Our target was FlgG, a rod protein of the bacterial flagellar basal body. The site was largely helical, with a nonpolar stretch bordered by charged side chains. The binder was a 77-residue minibinder. All structures and changes in binding described here were computed, and none was measured.

Target sequence: MLKGIYRTLSGKYVTERRIEMIANNIANALTPGYKSSKPLLNSNNEGYIKGSGTSAANTQSNSLSSYINFSNAPLVETGNNLDLSVEGDGFFVVSVNGKNMYTSNGQFALNNEKKLVTLNGYPVMGESGEISLDGKDIKVENDGTIYVDRNQVDKIKVVTFEDKSSLKNFGGSMFVNTKNDNVEITPEKYSVKQGHYEASNVNVILEMVDMMSALRAYESYKKVDQFFDDMIGRLINIGKF

Starting binder: SPAENAERDARITRTIENLDRALDYQESLQRRHAALRRRGEATPESERSAQIVEINLDILRFLKGFFLDRRAAVRAA

Structure prediction before any mutation:
């Protein structure tokens, strides 16, 4: 069959993994820069499981095949000079214990050494390494060039990848590159926006509709259907869709 | 199988941890909106945001309850 490397796991395990994925998307719907995880589904909305077994023993192949949706989300204006976003293709580069990680979450701060860091304290990388911003008037141009009190001090690093499918979630809104030959490249078109951060690209109502479908397949719970119908109705009434 | 149940427990636990982080954030927003209301600084826009926070809290609490029940069932098996 054309799909010989994919096996559809029917029943409870596939549905359980879908529920977990949807719950994690909903849990991060307000996490800046979060990119939703989506299941790989066939034309019948059945999940794919990529087999990893050897010749004799089959491994427990209950992992649902999935991908990260890297589509851009709307920018949220905050007026904070340390909130940055990338319009177009690209990620900020963050150093986590000496290893490059990538993020669309541009909510940054200054540490006690006046270095630009994530809210977890990891250095944000510029073209000259870690970025030091010692001054009051911080301006970031659309190309990422940083001025402090009208003096050019650095340029924030914005990268992309030829193969984004090799990026995996590390936690929060950060991604790690899992293939050595998939190298950072400079995006052809991007713009850095100061005073904004990128929202999550999770569509909560669509996630709830998918949750209802997955839970019906799992346990056929009437209470679950009633609960999510009520939540969707409340969101529609306040104009969320 | 004990190995399958250990893996399921680990996945469910990670999901509960993600839900707890989201709950903590939404509860902090809830407190912020309550403070605005007490200061008389609430606007129609901030009240719409407060309603969304309440819906998000309800959804997240429901999901956490579901996964707590699932983890208890996995551990009892």

In the starting model, binder helix 1 faced the target's E16, R17, E20 and N24, while helix 2 covered nonpolar residues including M208, F227 and M231. Each variant was built on the baseline, the best design so far.

The first variant combined R48Q and L63Y. Binder R48 had grazed target I238, and L63 had rested on target A23 and I26. The pair sharply lowered predicted affinity. No reliable pose emerged, though tyrosine may have been too large and polar for the leucine's place.

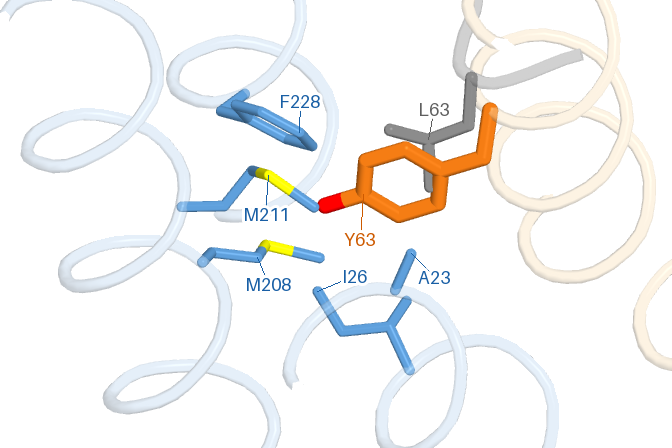
L63Y is shown with target A23, I26, M208, M211 and F228, with the old side chain gray, the new one orange and the target's residues blue. Throughout, dashed lines are the polar contacts of just the one model drawn; only those that persist from model to model count as bonds in the text.

Next came Q51Y and R70Y. Q51 had brushed target I238, while R70 had formed a salt bridge with target E16 and hydrogen-bonded to Y218. This variant showed poorer predicted binding. Y51 found no stable partner. Y70 hydrogen-bonded to target E16, but perhaps could not make up for the lost charge pair and Y218 contact.

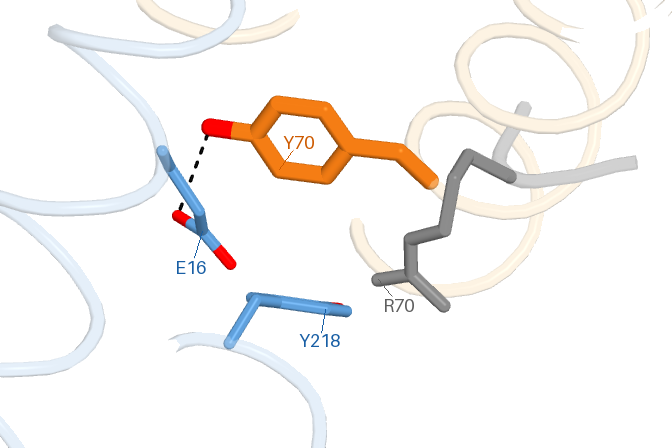
R70Y is shown with target E16 and Y218.

I12Q and Y25F replaced residues that lightly touched target E20 and L30, respectively. With both in place, modelled binding stayed about level. Q12 remained peripheral, and F25 settled against target L30, apparently adding little.

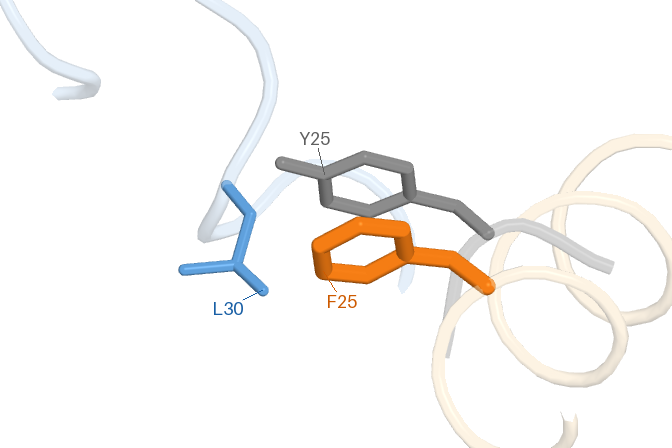
Y25F is shown with target L30.

T15K and F62Q replaced a threonine skimming target E20, A23 and N24 and a ring lying against target V224, F227 and F228. Relative to the baseline, predicted affinity dropped steeply. There was no dependable pose to inspect. Losing an aromatic ring from a nonpolar patch was a plausible cause, as was crowding by the lysine.

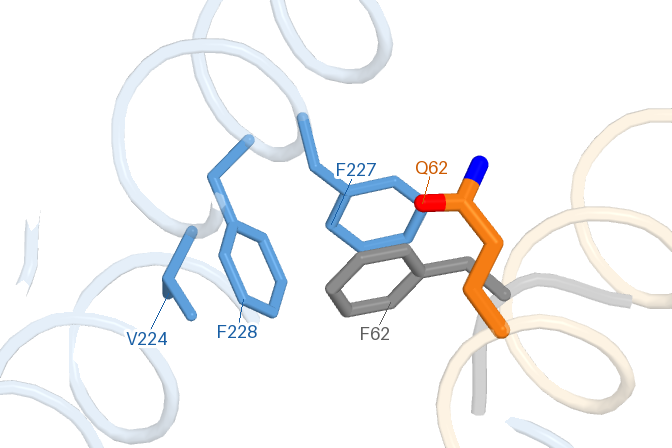
F62Q is shown with target V224, F227 and F228.

R8M came with L19Q. R8 had formed a salt bridge with target E16, and L19 had grazed target A23 and A27. The variant showed essentially unchanged computed binding. Both new side chains made only glancing contact, suggesting that this salt bridge was dispensable.

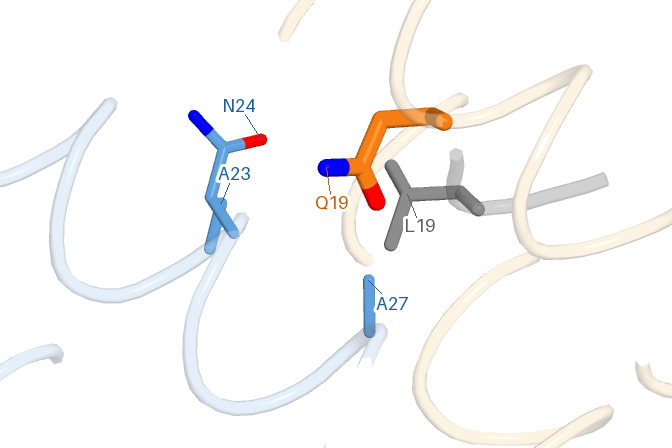
L19Q is shown with target A23, N24 and A27.

E7D, R8N and T15S followed. E7 had no lasting contact, R8 paired with target E16, and T15 lay lightly against target E20, A23 and N24. With these replacements, predicted binding fell. D7 and N8 held nothing, while S15 hydrogen-bonded to target R17 and E20. Binder R11 lost its salt bridge to target E20, which may have offset those bonds.

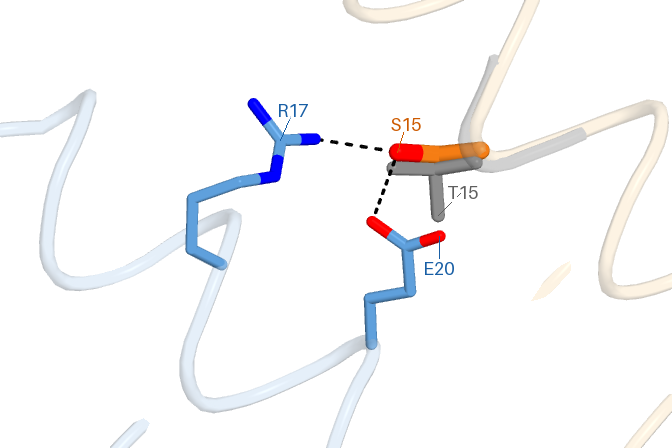
T15S is shown with target R17 and E20, with the old binder overlaid on the new pose.

F67L and R70Q altered a ring covering target I19, E20 and A23 and the arginine linking target E16 and Y218. Together they reduced predicted affinity below the baseline. L67 no longer held the target, and Q70 kept Y218 but lost the salt bridge. Shorter reach, lost charge or both could have been responsible.

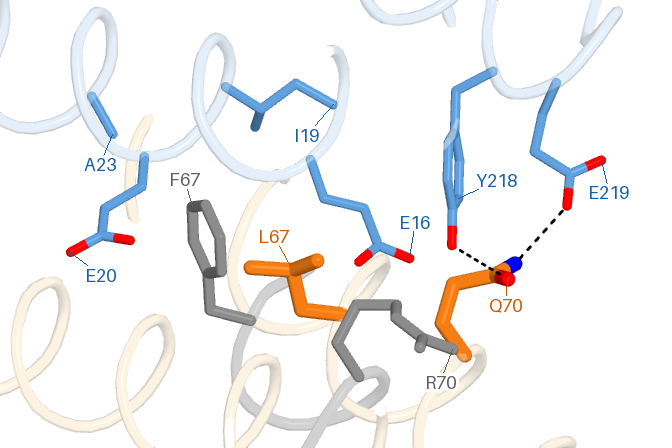
R70Q and F67L are shown with target E16, I19, E20, A23, Y218 and E219.

A22K and F62Y replaced residues resting on target A27 and on the V224, F227 and F228 patch. This variant showed much the same modelled binding. In a shifted pose, K22 lay along target N24 and A27, and Y62 met target L215, K223, F227 and F228. Unlike glutamine, tyrosine kept a ring, which probably preserved the packing.

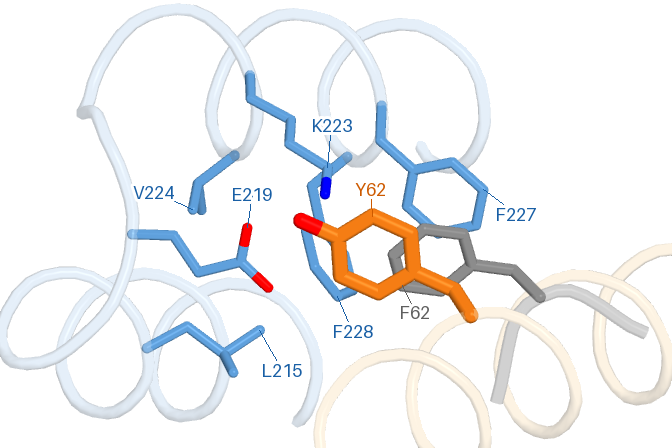
F62Y is shown with target L215, E219, K223, V224, F227 and F228.

Then came E4L, I55D and N56V. E4 and N56 had brushed target Y13 and L30, respectively, and I55 had pressed against target R234 and L235. With all three in place, predicted binding held roughly steady. The pose moved, L4 reached target Q60 and S61, and V56 had no regular partner. D55 formed a salt bridge with target R234, perhaps compensating for lost nonpolar contact.

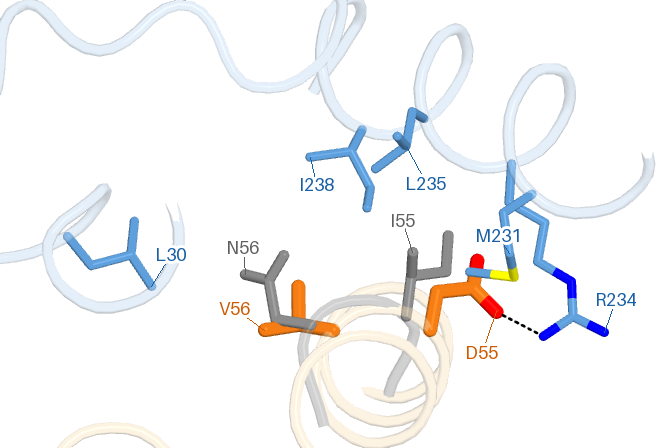
I55D and N56V are shown with target L30, M231, R234, L235 and I238.

E4D, I55F and F67Y changed the light contact with target Y13, the packing on R234 and L235, and the ring over I19, E20 and A23. The combination lowered predicted affinity. Added bulk at binder position 55 or 67 might have fitted poorly, but no trustworthy pose was available to check.

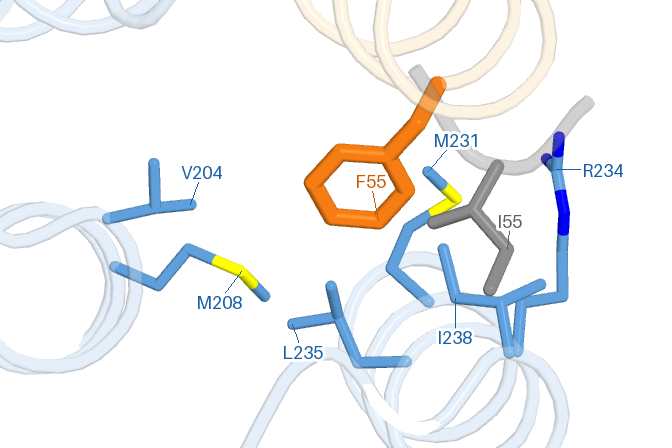
I55F is shown with target V204, M208, M231, R234, L235 and I238.

E17R, I55L and N56Y were tried together. Binder E17 had no persistent contact, I55 sat on target R234 and L235, and N56 grazed target L30. The variant showed better predicted binding and became the baseline. L55 added target M231 to its contacts, Y56 skimmed target A29 and L30, and binder R17 stayed unengaged. Leucine's shape may have suited this surface, although its contribution was not isolated.

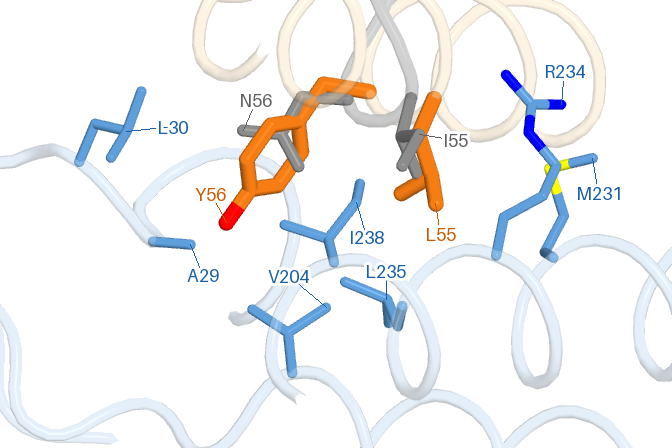
I55L and N56Y are shown with target A29, L30, V204, M231, R234, L235 and I238.

R8Q was paired with L60A. In this baseline, R8 only brushed target E16, and L60 rested on target A27. With both replaced, computed binding stayed about level. Q8 and A60 touched those partners lightly. Helix 1 lost hydrogen bonds to target N24 but gained contacts at A27, T31 and P32, possibly an even trade.

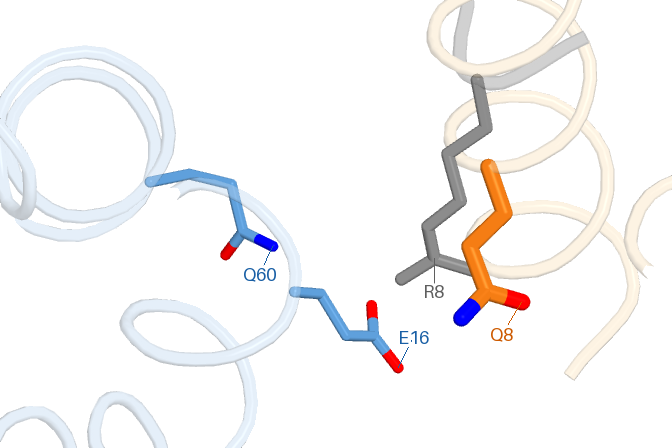
R8Q is shown with target E16 and Q60.

T15V and Q26W replaced a threonine hydrogen-bonded to target N24 and a glutamine just reaching target L30. They raised predicted affinity and were carried forward. V15 lay against target E20, and W26 against target L30. Burying more nonpolar surface may have outweighed the lost hydrogen bond.

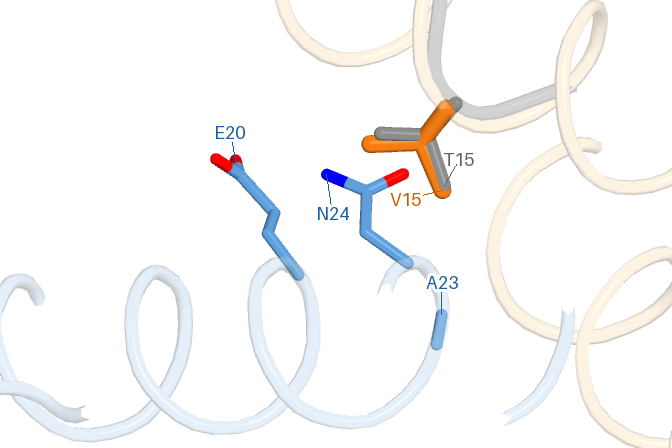
T15V is shown with target E20, A23 and N24.

R8E came with I59F. R8 was again paired with target E16, and I59 nestled against target I26, M208 and M231. This variant showed much poorer predicted binding. E8 formed a salt bridge with target R17 but sat near the like charges of E16 and E20. F59 additionally reached target F227 and F228, while binder R70 lost its hydrogen bond to target Y218. Repulsion in this pose or crowding by the ring could have contributed.

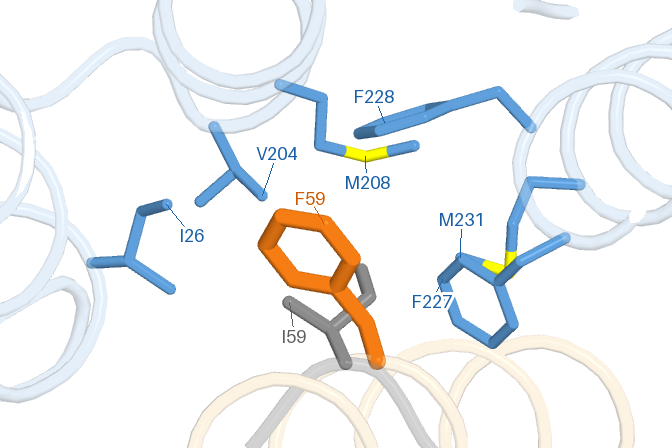
I59F is shown with target I26, V204, M208, F227, F228 and M231.

R8E was also tried with N18A, replacing the partners of target E16 and N24, respectively. With this pair in place, predicted binding rose, and both were kept. The pose shifted, leaving E8 without a steady contact, A18 against target E20, and binder R11 paired with target E16. The small alanine may have allowed helix 1 to reseat. Since R8E appeared in both variants, the earlier loss more likely involved I59F.

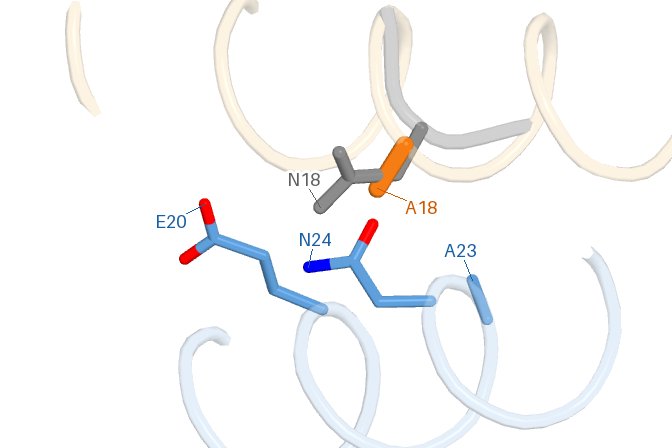
N18A is shown with target E20, A23 and N24, with the old binder overlaid on the new pose.

That variant was the best overall, carrying R8E, T15V, E17R, N18A, Q26W, I55L and N56Y. Its predicted binding was far better than the starting design's, and its interface was modelled with confidence.

Final binder: SPAENAEEDARITRVIRALDRALDYWESLQRRHAALRRRGEATPESERSAQIVELYLDILRFLKGFFLDRRAAVRAA

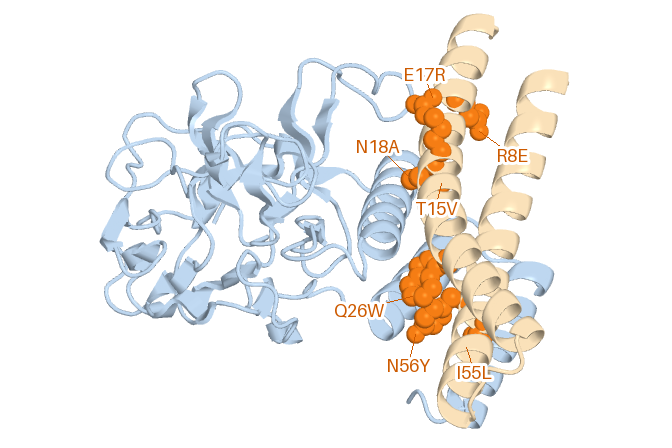
The final complex is shown with the target pale blue, the binder pale orange and side chains that differ from the start as orange spheres.

So what did this target want? The predictions favored a nonpolar face on binder helix 2. Aliphatic L55, I59 and L63 covered target M208, M211, L215, M231 and L235, while the rings of F62, F66 and F67 covered target I19, L215, Y218 and F227. Position 62 also accepted tyrosine. On helix 1, they favored small nonpolar residues at 15 and 18, and a large ring at 26, which joined binder Y56 against target V204.

Charge pairs bordered the final model, linking binder R11, R14, D58 and R70 to target E16, E20, R234 and E219, respectively. Binder position 8 did not need its arginine.

The predictions argued against phenylalanine at binder 55 or 59, tyrosine at 63, glutamine at 62, lysine or serine at 15, and replacing F67 or R70. Each warning came from combined replacements, so none was established for a single residue.